# Mutating a nanobody against the UPF0102 protein GX138_04760

A phenylalanine on a helix, across from a loop bearing a proline and a methionine, is the landmark of this site on GX138_04760, a UPF0102 protein from a Bacillota bacterium. All structures and binding outcomes here are computed, with no measured affinity behind them.

Target: MKDRKSLGRYGENEAINYLENNDYIIRERNFLTPMGEIDIIAEKNNEIVFVEVKARSSFAYGEAYLSVGAKKKQKYRLMALFYIQNKFYQEPAYRFDIISILLDKRKERVVSLDHYKNAYV

Starting nanobody: QVQLVETGGGLVQAGGSLRLSCAASGSTSSINFMGWFRQAPGKEREFVATINVSTGITYYADSVKGRFTISRDNGKNMVYLQMHSLKPEDTAIYYCAAFELDSDTGGVSNYYWGQGTQVTVSS

Predicted starting complex, target first:
Amino acid sequence: MKDRKSLGRYGENEAINYLENNDYIIRERNFLTPMGEIDIIAEKNNEIVFVEVKARSSFAYGEAYLSVGAKKKQKYRLMALFYIQNKFYQEPAYRFDIISILLDKRKERVVSLDHYKNAYV
Amino acid sequence: QVQLVETGGGLVQAGGSLRLSCAASGSTSSINFMGWFRQAPGKEREFVATINVSTGITYYADSVKGRFTISRDNGKNMVYLQMHSLKPEDTAIYYCAAFELDSDTGGVSNYYWGQGTQVTVSS
């Protein structure tokens, strides 16, 4: 395994591959806002999809993707509104998804990928 | 280059009010957003409020919504944070920030920070 940045980068690339193979159009990746960074911004069926990628290399970490605090939900909502207000004349339909990826860091391959739609509404 | 200077911090009792000011100087014509962040001891810096300098549209963290108001002087490079109903959990160093946006992506391309001003809310 390389460092944690390399693991995150591989996870994001795999998430993008998954999304493109499922007819999503990738609009942005690593989009920086004043409130933080959005991993992936995609589009499908006239809906803007804000995606957080959770990549891990160990079963010992448990289910970090289930730990959703009120501050995290509010942070993602603000980042999404920032993007929307700067890109669209009228507010589009939009949602928040999580893609959770377990990687075999030694073989750099996906062990599992779960796509949770509407995860932070 | 942009320089930001915060003023107005201090000690206040819970339920009290303070008004923070931030003066921007230097190459300010390219700034798209200004705002406030805060950092409590042992915690990460967190977002408080921002304002779009051209449209006046504001964004607030839920923890301060309804209690804090961000505003900007017309024709001046001043941003204010009016704080009411202060709580001990609002105790932090408050930083002014300014952001430049990439015209193609709309994302932040550059940002500037002030030195910070201490706000302490006693119970």
């Amino acid at each position: 395994m390389k460092d944690r940045k390399s693991l995150g980068r591989y996870g994001e690339n795999e998430a993008i591959n998954y999304l493109e193979n499922n007819d999503y159009i990738i609009r942005e990746r690593n989009f920086l806002t004043p409130m933080g960074e959005i991993d992936i911004i995609a589009e499908k069926n006239n809906e803007i999809v804000f995606v957080e990628v959770k990549a891990r290399s160990s079963f010992a970490y448990g289910e970090a993707y289930l730990s959703v605090g009120a501050k995290k939900k509010q942070k993602y909502r603000l980042m999404a509104l920032f993007y929307i207000q700067n890109k669209f004349y009228q507010e589009p339909a939009y949602r928040f998804d999580i893609i959770s990826i377990l990687l075999d860091k030694r073989k750099e391959r996906v062990v599992s990928l779960d796509h949770y739609k509407n995860a932070y509404v | 280059q942009v320089q930001l200077v915060e003023t107005g911090g201090g000690l206040v009792q819970a339920g009290g009010s303070l008004r923070l000011s931030c003066a921007a100087s230097g190459s300010t014509s390219s700034i798209n957003f200004m705002g406030w962040f805060r950092q409590a001891p042992g915690k990460e810096r967190e977002f408080v409020a921002t304002i779009n300098v051209s449209t006046g549209i504001t964004y607030y963290a839920d923890s301060v919504k309804g209690r804090f108001t961000i505003s900007r002087d017309n024709g001046k490079n001043m941003v204010y944070l009016q704080m009411h109903s202060l709580k001990p959990e609002d105790t932090a160093i408050y930083y002014c920030a300014a952001f430049e946006l990439d015209s193609d992506t709309g994302g932040v391309s550059n940002y500037y920070w002030g030195q910070g001003t201490q706000v302490t809310v006693s119970s």

That phenylalanine is the target's Phe82. Nearby, a strand carrying Phe31, Leu32 and Thr33 leads into the loop residues Pro34 and Met35. Numbering is sequential along each chain, without an antibody scheme. Each round mutates the template, the best design so far, and is compared with it. Mutated residues always belong to the binder, and the residues they contact to the target.

## Round 1

Threonine 105, in CDR3, rests against Glu28 and forms a backbone hydrogen bond with Lys87. Changing it to leucine makes predicted binding far weaker. No reliable pose emerges, and the template stays. A larger, wholly nonpolar side chain may suit these charged neighbours poorly.

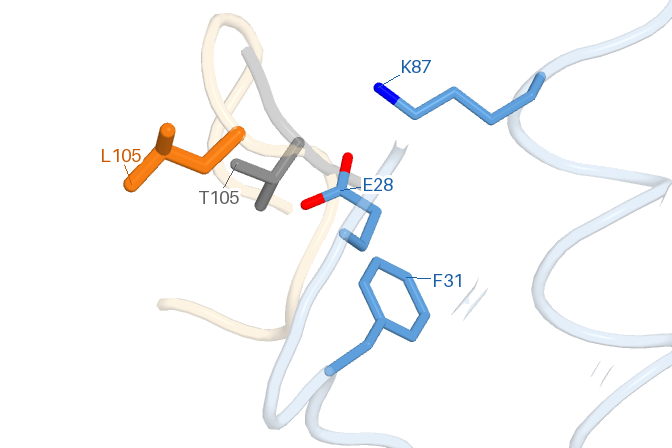
Threonine 105 to leucine near Glu28, Phe31 and Lys87, with the old side chain gray, the new one orange and target residues blue. Throughout, dashed lines are the polar contacts of just the one model drawn; some don't hold up in repeat predictions, and the text doesn't count them.

## Round 2

The mutations are phenylalanine 33 to glycine (CDR1), tyrosine 59 to arginine (CDR2) and glycine 106 to arginine (CDR3). Phe33 lies against Phe82, Tyr59 covers Leu81, Phe82 and Gln85, and Gly106 grazes Phe31, Phe82 and Lys87. Predicted binding suffers greatly, leaving no convincing complex. Stripping both aromatic rings from Phe82 is a plausible cause, though the mutations are not separated.

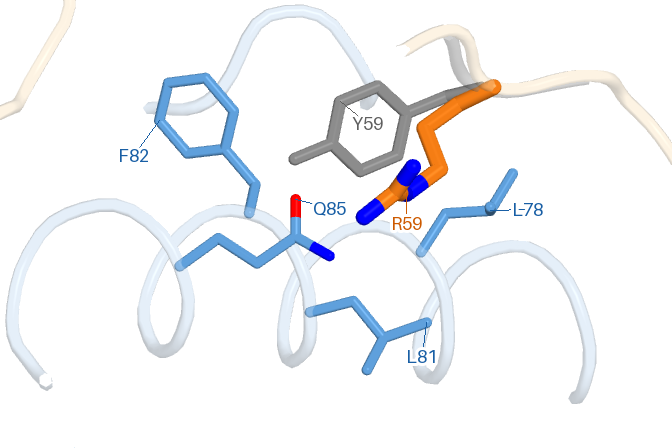
Tyrosine 59 to arginine, with the target's Leu78, Leu81, Phe82 and Gln85.

## Round 3

Phenylalanine 33 to leucine comes with valine 108 to arginine and tyrosine 111 to arginine, both in CDR3. Phe33 meets Phe82, and Tyr111 has no lasting contact. Val108 pairs its backbone with Leu32 and nestles against Leu32, Thr33 and Pro34. Owing to these mutations, the modelled complex weakens sharply and cannot be placed reliably. Arginine may be too long and polar for the valine's niche.

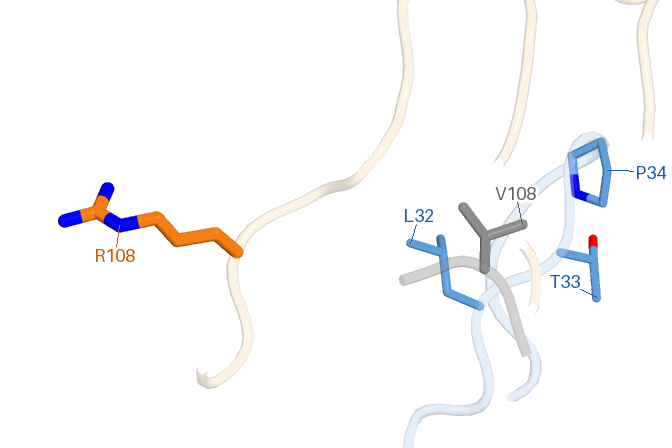
Valine 108 to arginine, with the target's Leu32, Thr33 and Pro34.

## Round 4

Tyrosine 59 to phenylalanine is paired with phenylalanine 99 to tyrosine (CDR3). The old rings contact the helix around Phe82 and the loop at Pro34, respectively. Predicted binding improves, and this variant becomes the template.

Phe59 adds Leu78 to its partners, while Tyr99 stays on Pro34. The binder's Phe37 leaves Pro34, and its Lys65 no longer sits near the like-charged Arg77. Shedding a hydroxyl may let ring 59 settle among the leucines, but either mutation could be responsible.

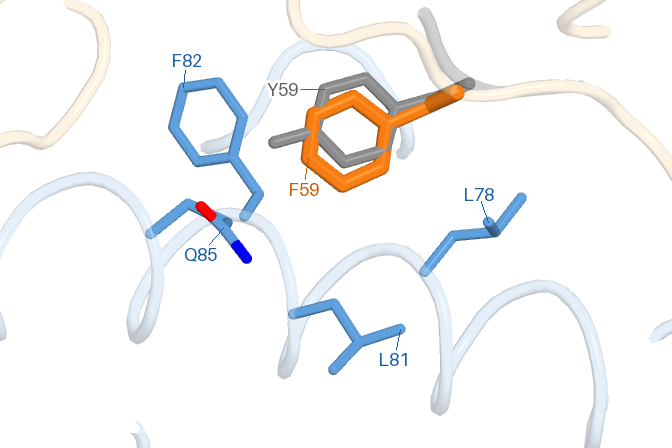
Tyrosine 59 to phenylalanine, with the target's Leu78, Leu81, Phe82 and Gln85.

## Round 5

The mutations are asparagine 52 to leucine (CDR2), glycine 107 to aspartate (CDR3) and valine 108 to proline. Asn52 brushes Asn86, Gly107 brushes Phe31 and Leu32, and Val108 bonds to the Leu32 backbone. Together they make predicted binding much weaker, with no dependable pose. Proline lacks an amide hydrogen and could disrupt the backbone pairing.

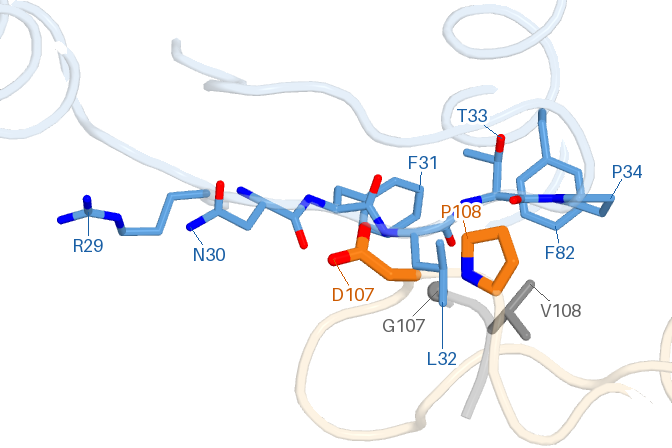
Valine 108 to proline and glycine 107 to aspartate, beside target residues Arg29 to Pro34 and Phe82.

## Round 6

Aspartate 104, in CDR3, has a backbone hydrogen bond with Lys87 and is mutated to proline. Predicted binding is essentially unaffected, so the template stays. Pro104 retains the bond, suggesting that the carboxylate is dispensable at this stage.

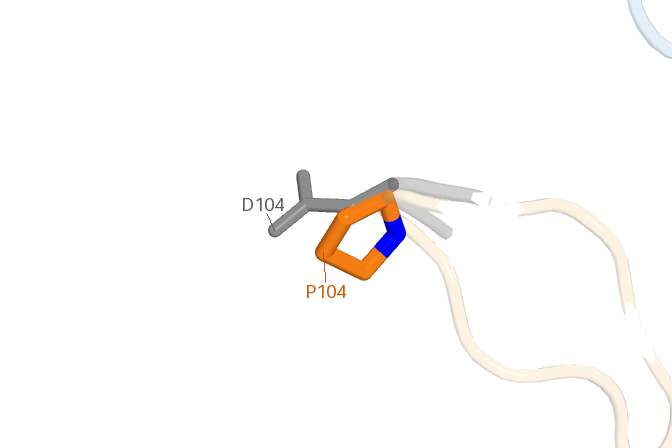
Aspartate 104 to proline, with no target residue close enough to be drawn.

## Round 7

Phenylalanine 33, lying against Phe82, is changed to tyrosine. Owing to this mutation, the modelled complex strengthens, and Tyr33 is carried forward. The ring still meets Phe82, and the binder's framework residue Asp62 gains a backbone hydrogen bond with Gln74. The local contacts do not explain the gain.

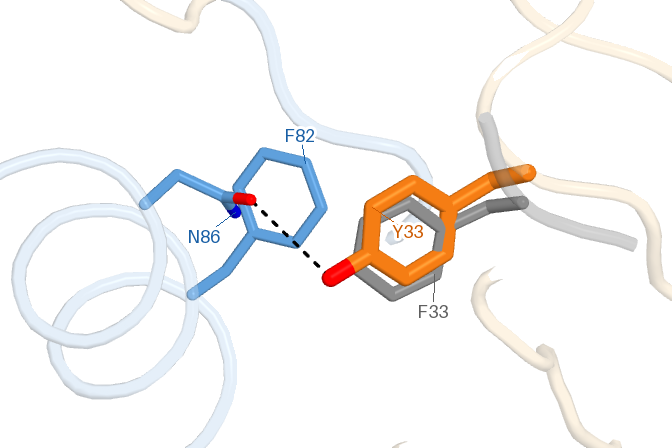
Phenylalanine 33 to tyrosine, with the target's Phe82 and Asn86.

## Round 8

The mutations are threonine 55 to arginine (CDR2), aspartate 102 to serine and serine 103 to isoleucine (both CDR3). None of the old residues steadily touches the target. Predicted binding improves, and all three enter the template.

Ile103 lies against Phe31, Tyr83, Asn86 and Lys87, whereas Arg55 only skims Gln85 and Asn86, and Ser102 skims Phe31. Elsewhere on the binder, Tyr33 reaches Asn86, and Phe37 and Phe47 meet Pro34, while Ile57 leaves Gln85 and Asp62 loses its bonds to Gln74 and Arg77. Burying isoleucine against aromatic rings is a likely contributor, though it is not isolated here.

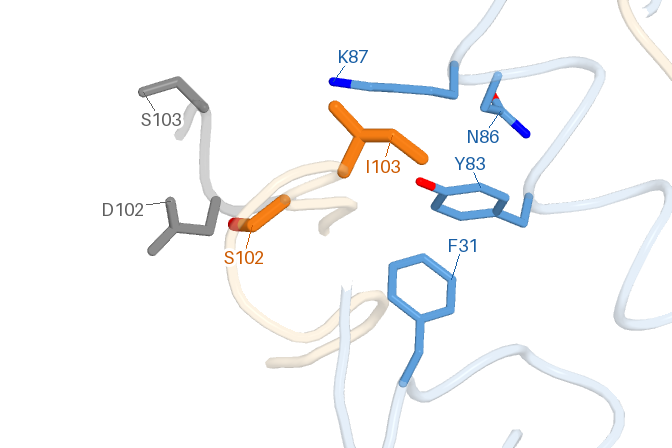
Serine 103 to isoleucine and aspartate 102 to serine, with the target's Phe31, Tyr83, Asn86 and Lys87.

## Round 9

Isoleucine 103 to glutamate accompanies glycine 107 to isoleucine. Ile103 occupies the patch around Phe31 and Tyr83, while Gly107 lightly touches Phe31 and Leu32. The pair makes predicted binding far weaker, without a settled pose. Charge on the aromatic patch or crowding beside the strand could be the cause.

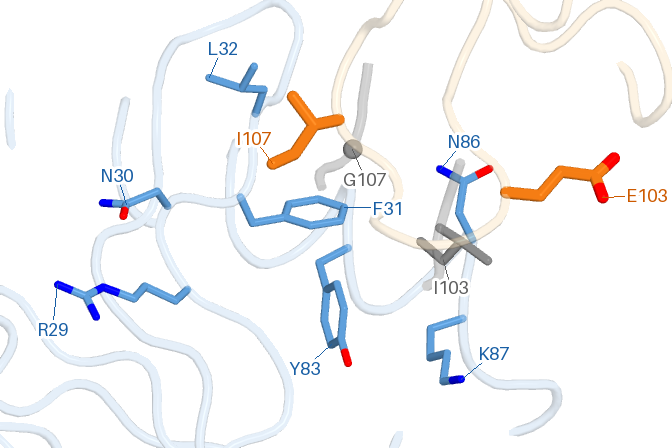
Isoleucine 103 to glutamate and glycine 107 to isoleucine, with the target's Phe31, Leu32, Tyr83, Asn86 and Lys87.

## Round 10

The mutations are aspartate 104 to lysine and valine 108 to tyrosine. Asp104 now forms a salt bridge with Lys87 and sits near the like-charged Glu28; Val108 touches Phe82 as well as Leu32 to Pro34. Predicted binding suffers badly, and no credible pose remains. Lysine may repel Lys87, and tyrosine may overfill the valine's space.

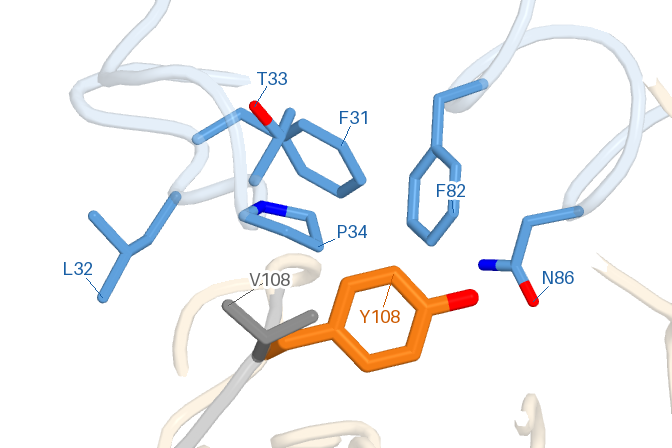
Valine 108 to tyrosine, with target residues Phe31 to Pro34, Phe82 and Asn86.

## Round 11

Isoleucine 103, set against Phe31, Tyr83, Asn86 and Lys87, is changed to aspartate alone. The modelled complex weakens, and isoleucine is retained.

Asp103 makes no lasting contact. The binder's Tyr33 loses Asn86, including a hydrogen bond, and its Phe37 loses Pro34. New contacts elsewhere, among them a salt bridge from its Glu46 to Lys71, do not compensate. This single mutation supports a preference for nonpolar bulk at 103.

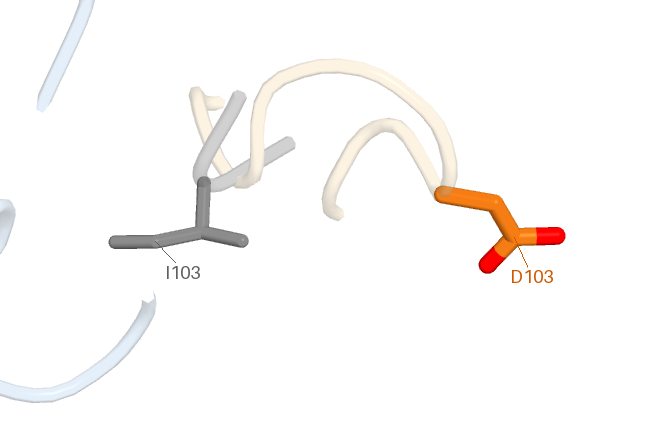
Isoleucine 103 to aspartate, with no target residue near enough to be drawn.

## Round 12

Phenylalanine 59 to tryptophan is combined with glycine 107 to aspartate. Phe59 contacts Met35, Leu78, Phe82 and Gln85, and Gly107 skirts the strand. Predicted binding deteriorates greatly, with no trustworthy pose. The indole may be too large, but Asp107, also present in round 5, is equally suspect.

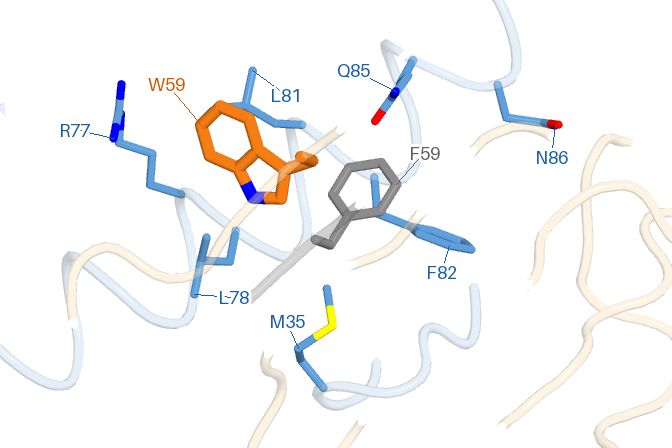
Phenylalanine 59 to tryptophan, with the target's Met35, Leu78, Leu81, Phe82 and Gln85.

## Round 13

The mutations are tyrosine 33 to phenylalanine, glycine 107 to serine and valine 108 to isoleucine. Tyr33 touches Phe82 and hydrogen-bonds to Asn86, Gly107 grazes the strand, and Val108 bridges strand and helix. These changes make predicted binding far weaker.

Ser107 meets Phe31 and bonds to the Leu32 backbone, but Phe33 lacks the hydrogen bond and Ile108 misses Phe82. The binder's Phe59 also loses Met35 and Leu78. Added bulk in CDR3 may shift the whole nanobody, compounding the loss of the hydroxyl.

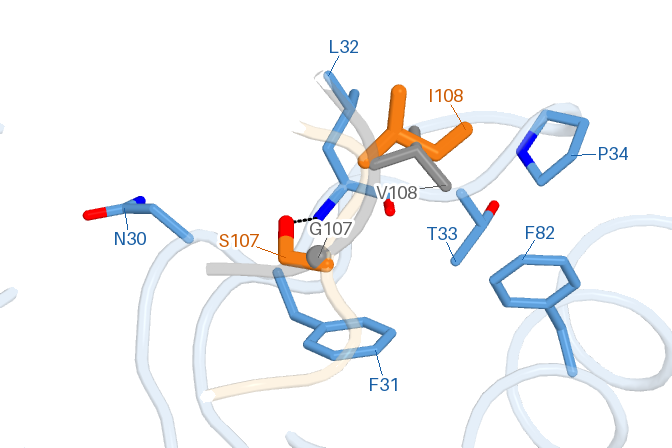
Valine 108 to isoleucine and glycine 107 to serine, with target residues Asn30 to Pro34 and Phe82.

## Round 14

The mutations are tyrosine 33 to tryptophan, phenylalanine 59 to leucine and tyrosine 111 to leucine. Tyr33 and Phe59 both touch Phe82, and Tyr111 brushes Thr33 and Pro34. Predicted binding suffers, so the template stands.

Trp33 keeps Phe82 and the Asn86 hydrogen bond, but Leu59 reaches only Leu81 and Phe82, and Leu111 has no steady partner. The binder's Ile103 slips off Phe31 and Tyr83. Thinner nonpolar packing may explain the decline.

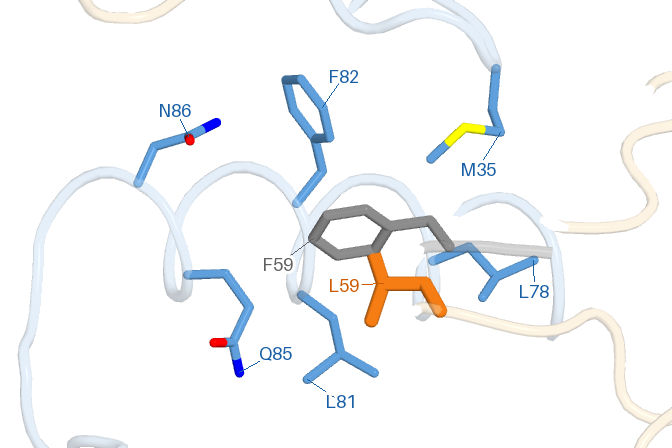
Phenylalanine 59 to leucine, with the target's Met35, Leu78, Leu81, Phe82 and Gln85.

## Round 15

Tyrosine 33 to threonine joins isoleucine 103 to lysine and aspartate 104 to tyrosine. The old residues engage Phe82 and Asn86, the Phe31 patch, and Lys87, respectively. Owing to these mutations, the modelled complex weakens severely and has no well-defined pose. Losing a ring, a nonpolar anchor and a salt bridge together is probably too much.

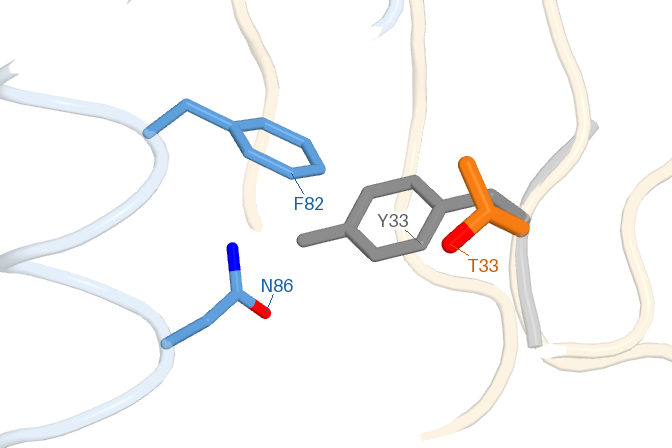
Tyrosine 33 to threonine, with the target's Phe82 and Asn86.

## Round 16

The mutations are threonine 50 to valine (CDR2), aspartate 104 to lysine and glycine 106 to phenylalanine. Thr50 grazes Pro34, Asp104 pairs with Lys87, and Gly106 now makes backbone hydrogen bonds with Glu28 and Leu32. Predicted binding deteriorates markedly.

Val50 meets Pro34, Lys104 only skims Glu28, and Phe106 lies on Arg27 and Glu28. The salt bridge and the bond from 106 to Leu32 disappear, and the binder's Phe59 leaves Met35 and Leu78. The new contacts seem to come at the expense of central ones.

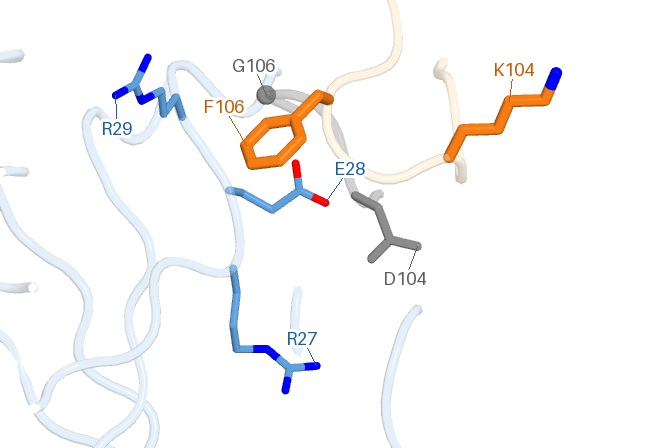
Glycine 106 to phenylalanine and aspartate 104 to lysine, with the target's Arg27, Glu28 and Arg29.

## Round 17

Glycine 106, bonded through its backbone to Glu28 and Leu32, is changed to proline alone. This makes predicted binding far weaker, and no reliable pose is found. The position probably needs glycine's conformational freedom, which would also fit the results with arginine and phenylalanine.

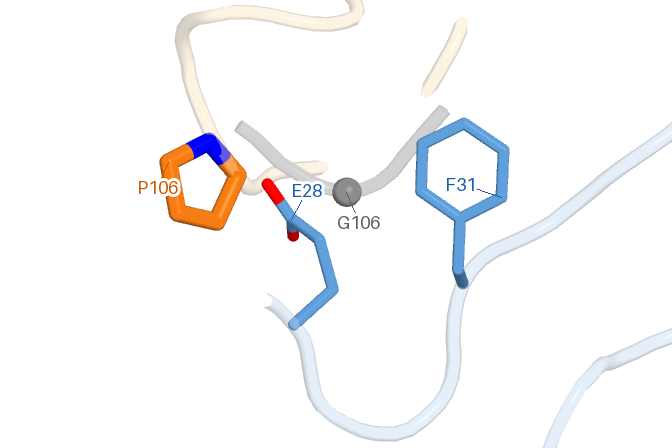
Glycine 106 to proline, with the target's Glu28 and Phe31.

## What the predictions favor

The best design is the template from round 8, predicted to bind far better than the start and with a confidently modelled interface. It carries Tyr33, Arg55, Phe59, Tyr99, Ser102 and Ile103.

Final nanobody: QVQLVETGGGLVQAGGSLRLSCAASGSTSSINYMGWFRQAPGKEREFVATINVSRGITFYADSVKGRFTISRDNGKNMVYLQMHSLKPEDTAIYYCAAYELSIDTGGVSNYYWGQGTQVTVSS

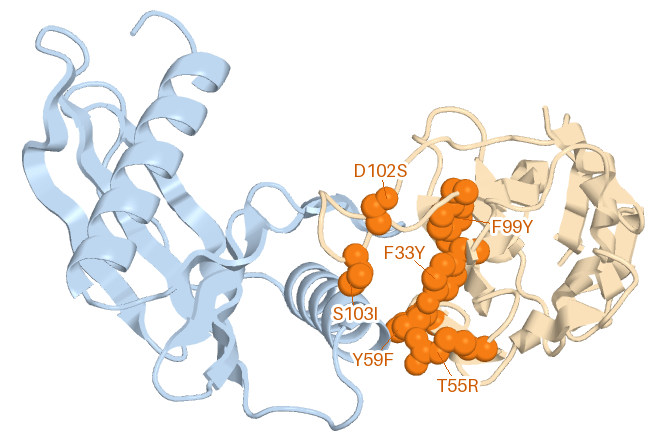
The final complex, with the target pale blue, the binder pale orange and side chains that differ from the start as orange spheres.

The predictions favor surrounding the target's Phe82 with the binder's Tyr33, Phe59, Leu101 and Val108, with Tyr33 also hydrogen-bonding to Asn86. The binder's aromatic Phe37, Phe47 and Tyr99 cover Pro34, and its nonpolar Ile103 suits the patch at Phe31 and Tyr83. Along the target's strand, compact Gly106, Gly107 and Val108 appear to allow backbone pairing with Leu32.

The clearest things to avoid, each tested alone, are aspartate at 103, leucine at 105 and proline at 106. Nonaromatic residues at 33 or 59 and larger ones at 107 or 108 also fare poorly, though only in combination with other mutations. Overall, the models favor aromatic and nonpolar packing at the centre, beside a slim CDR3 segment that can lie close to the strand.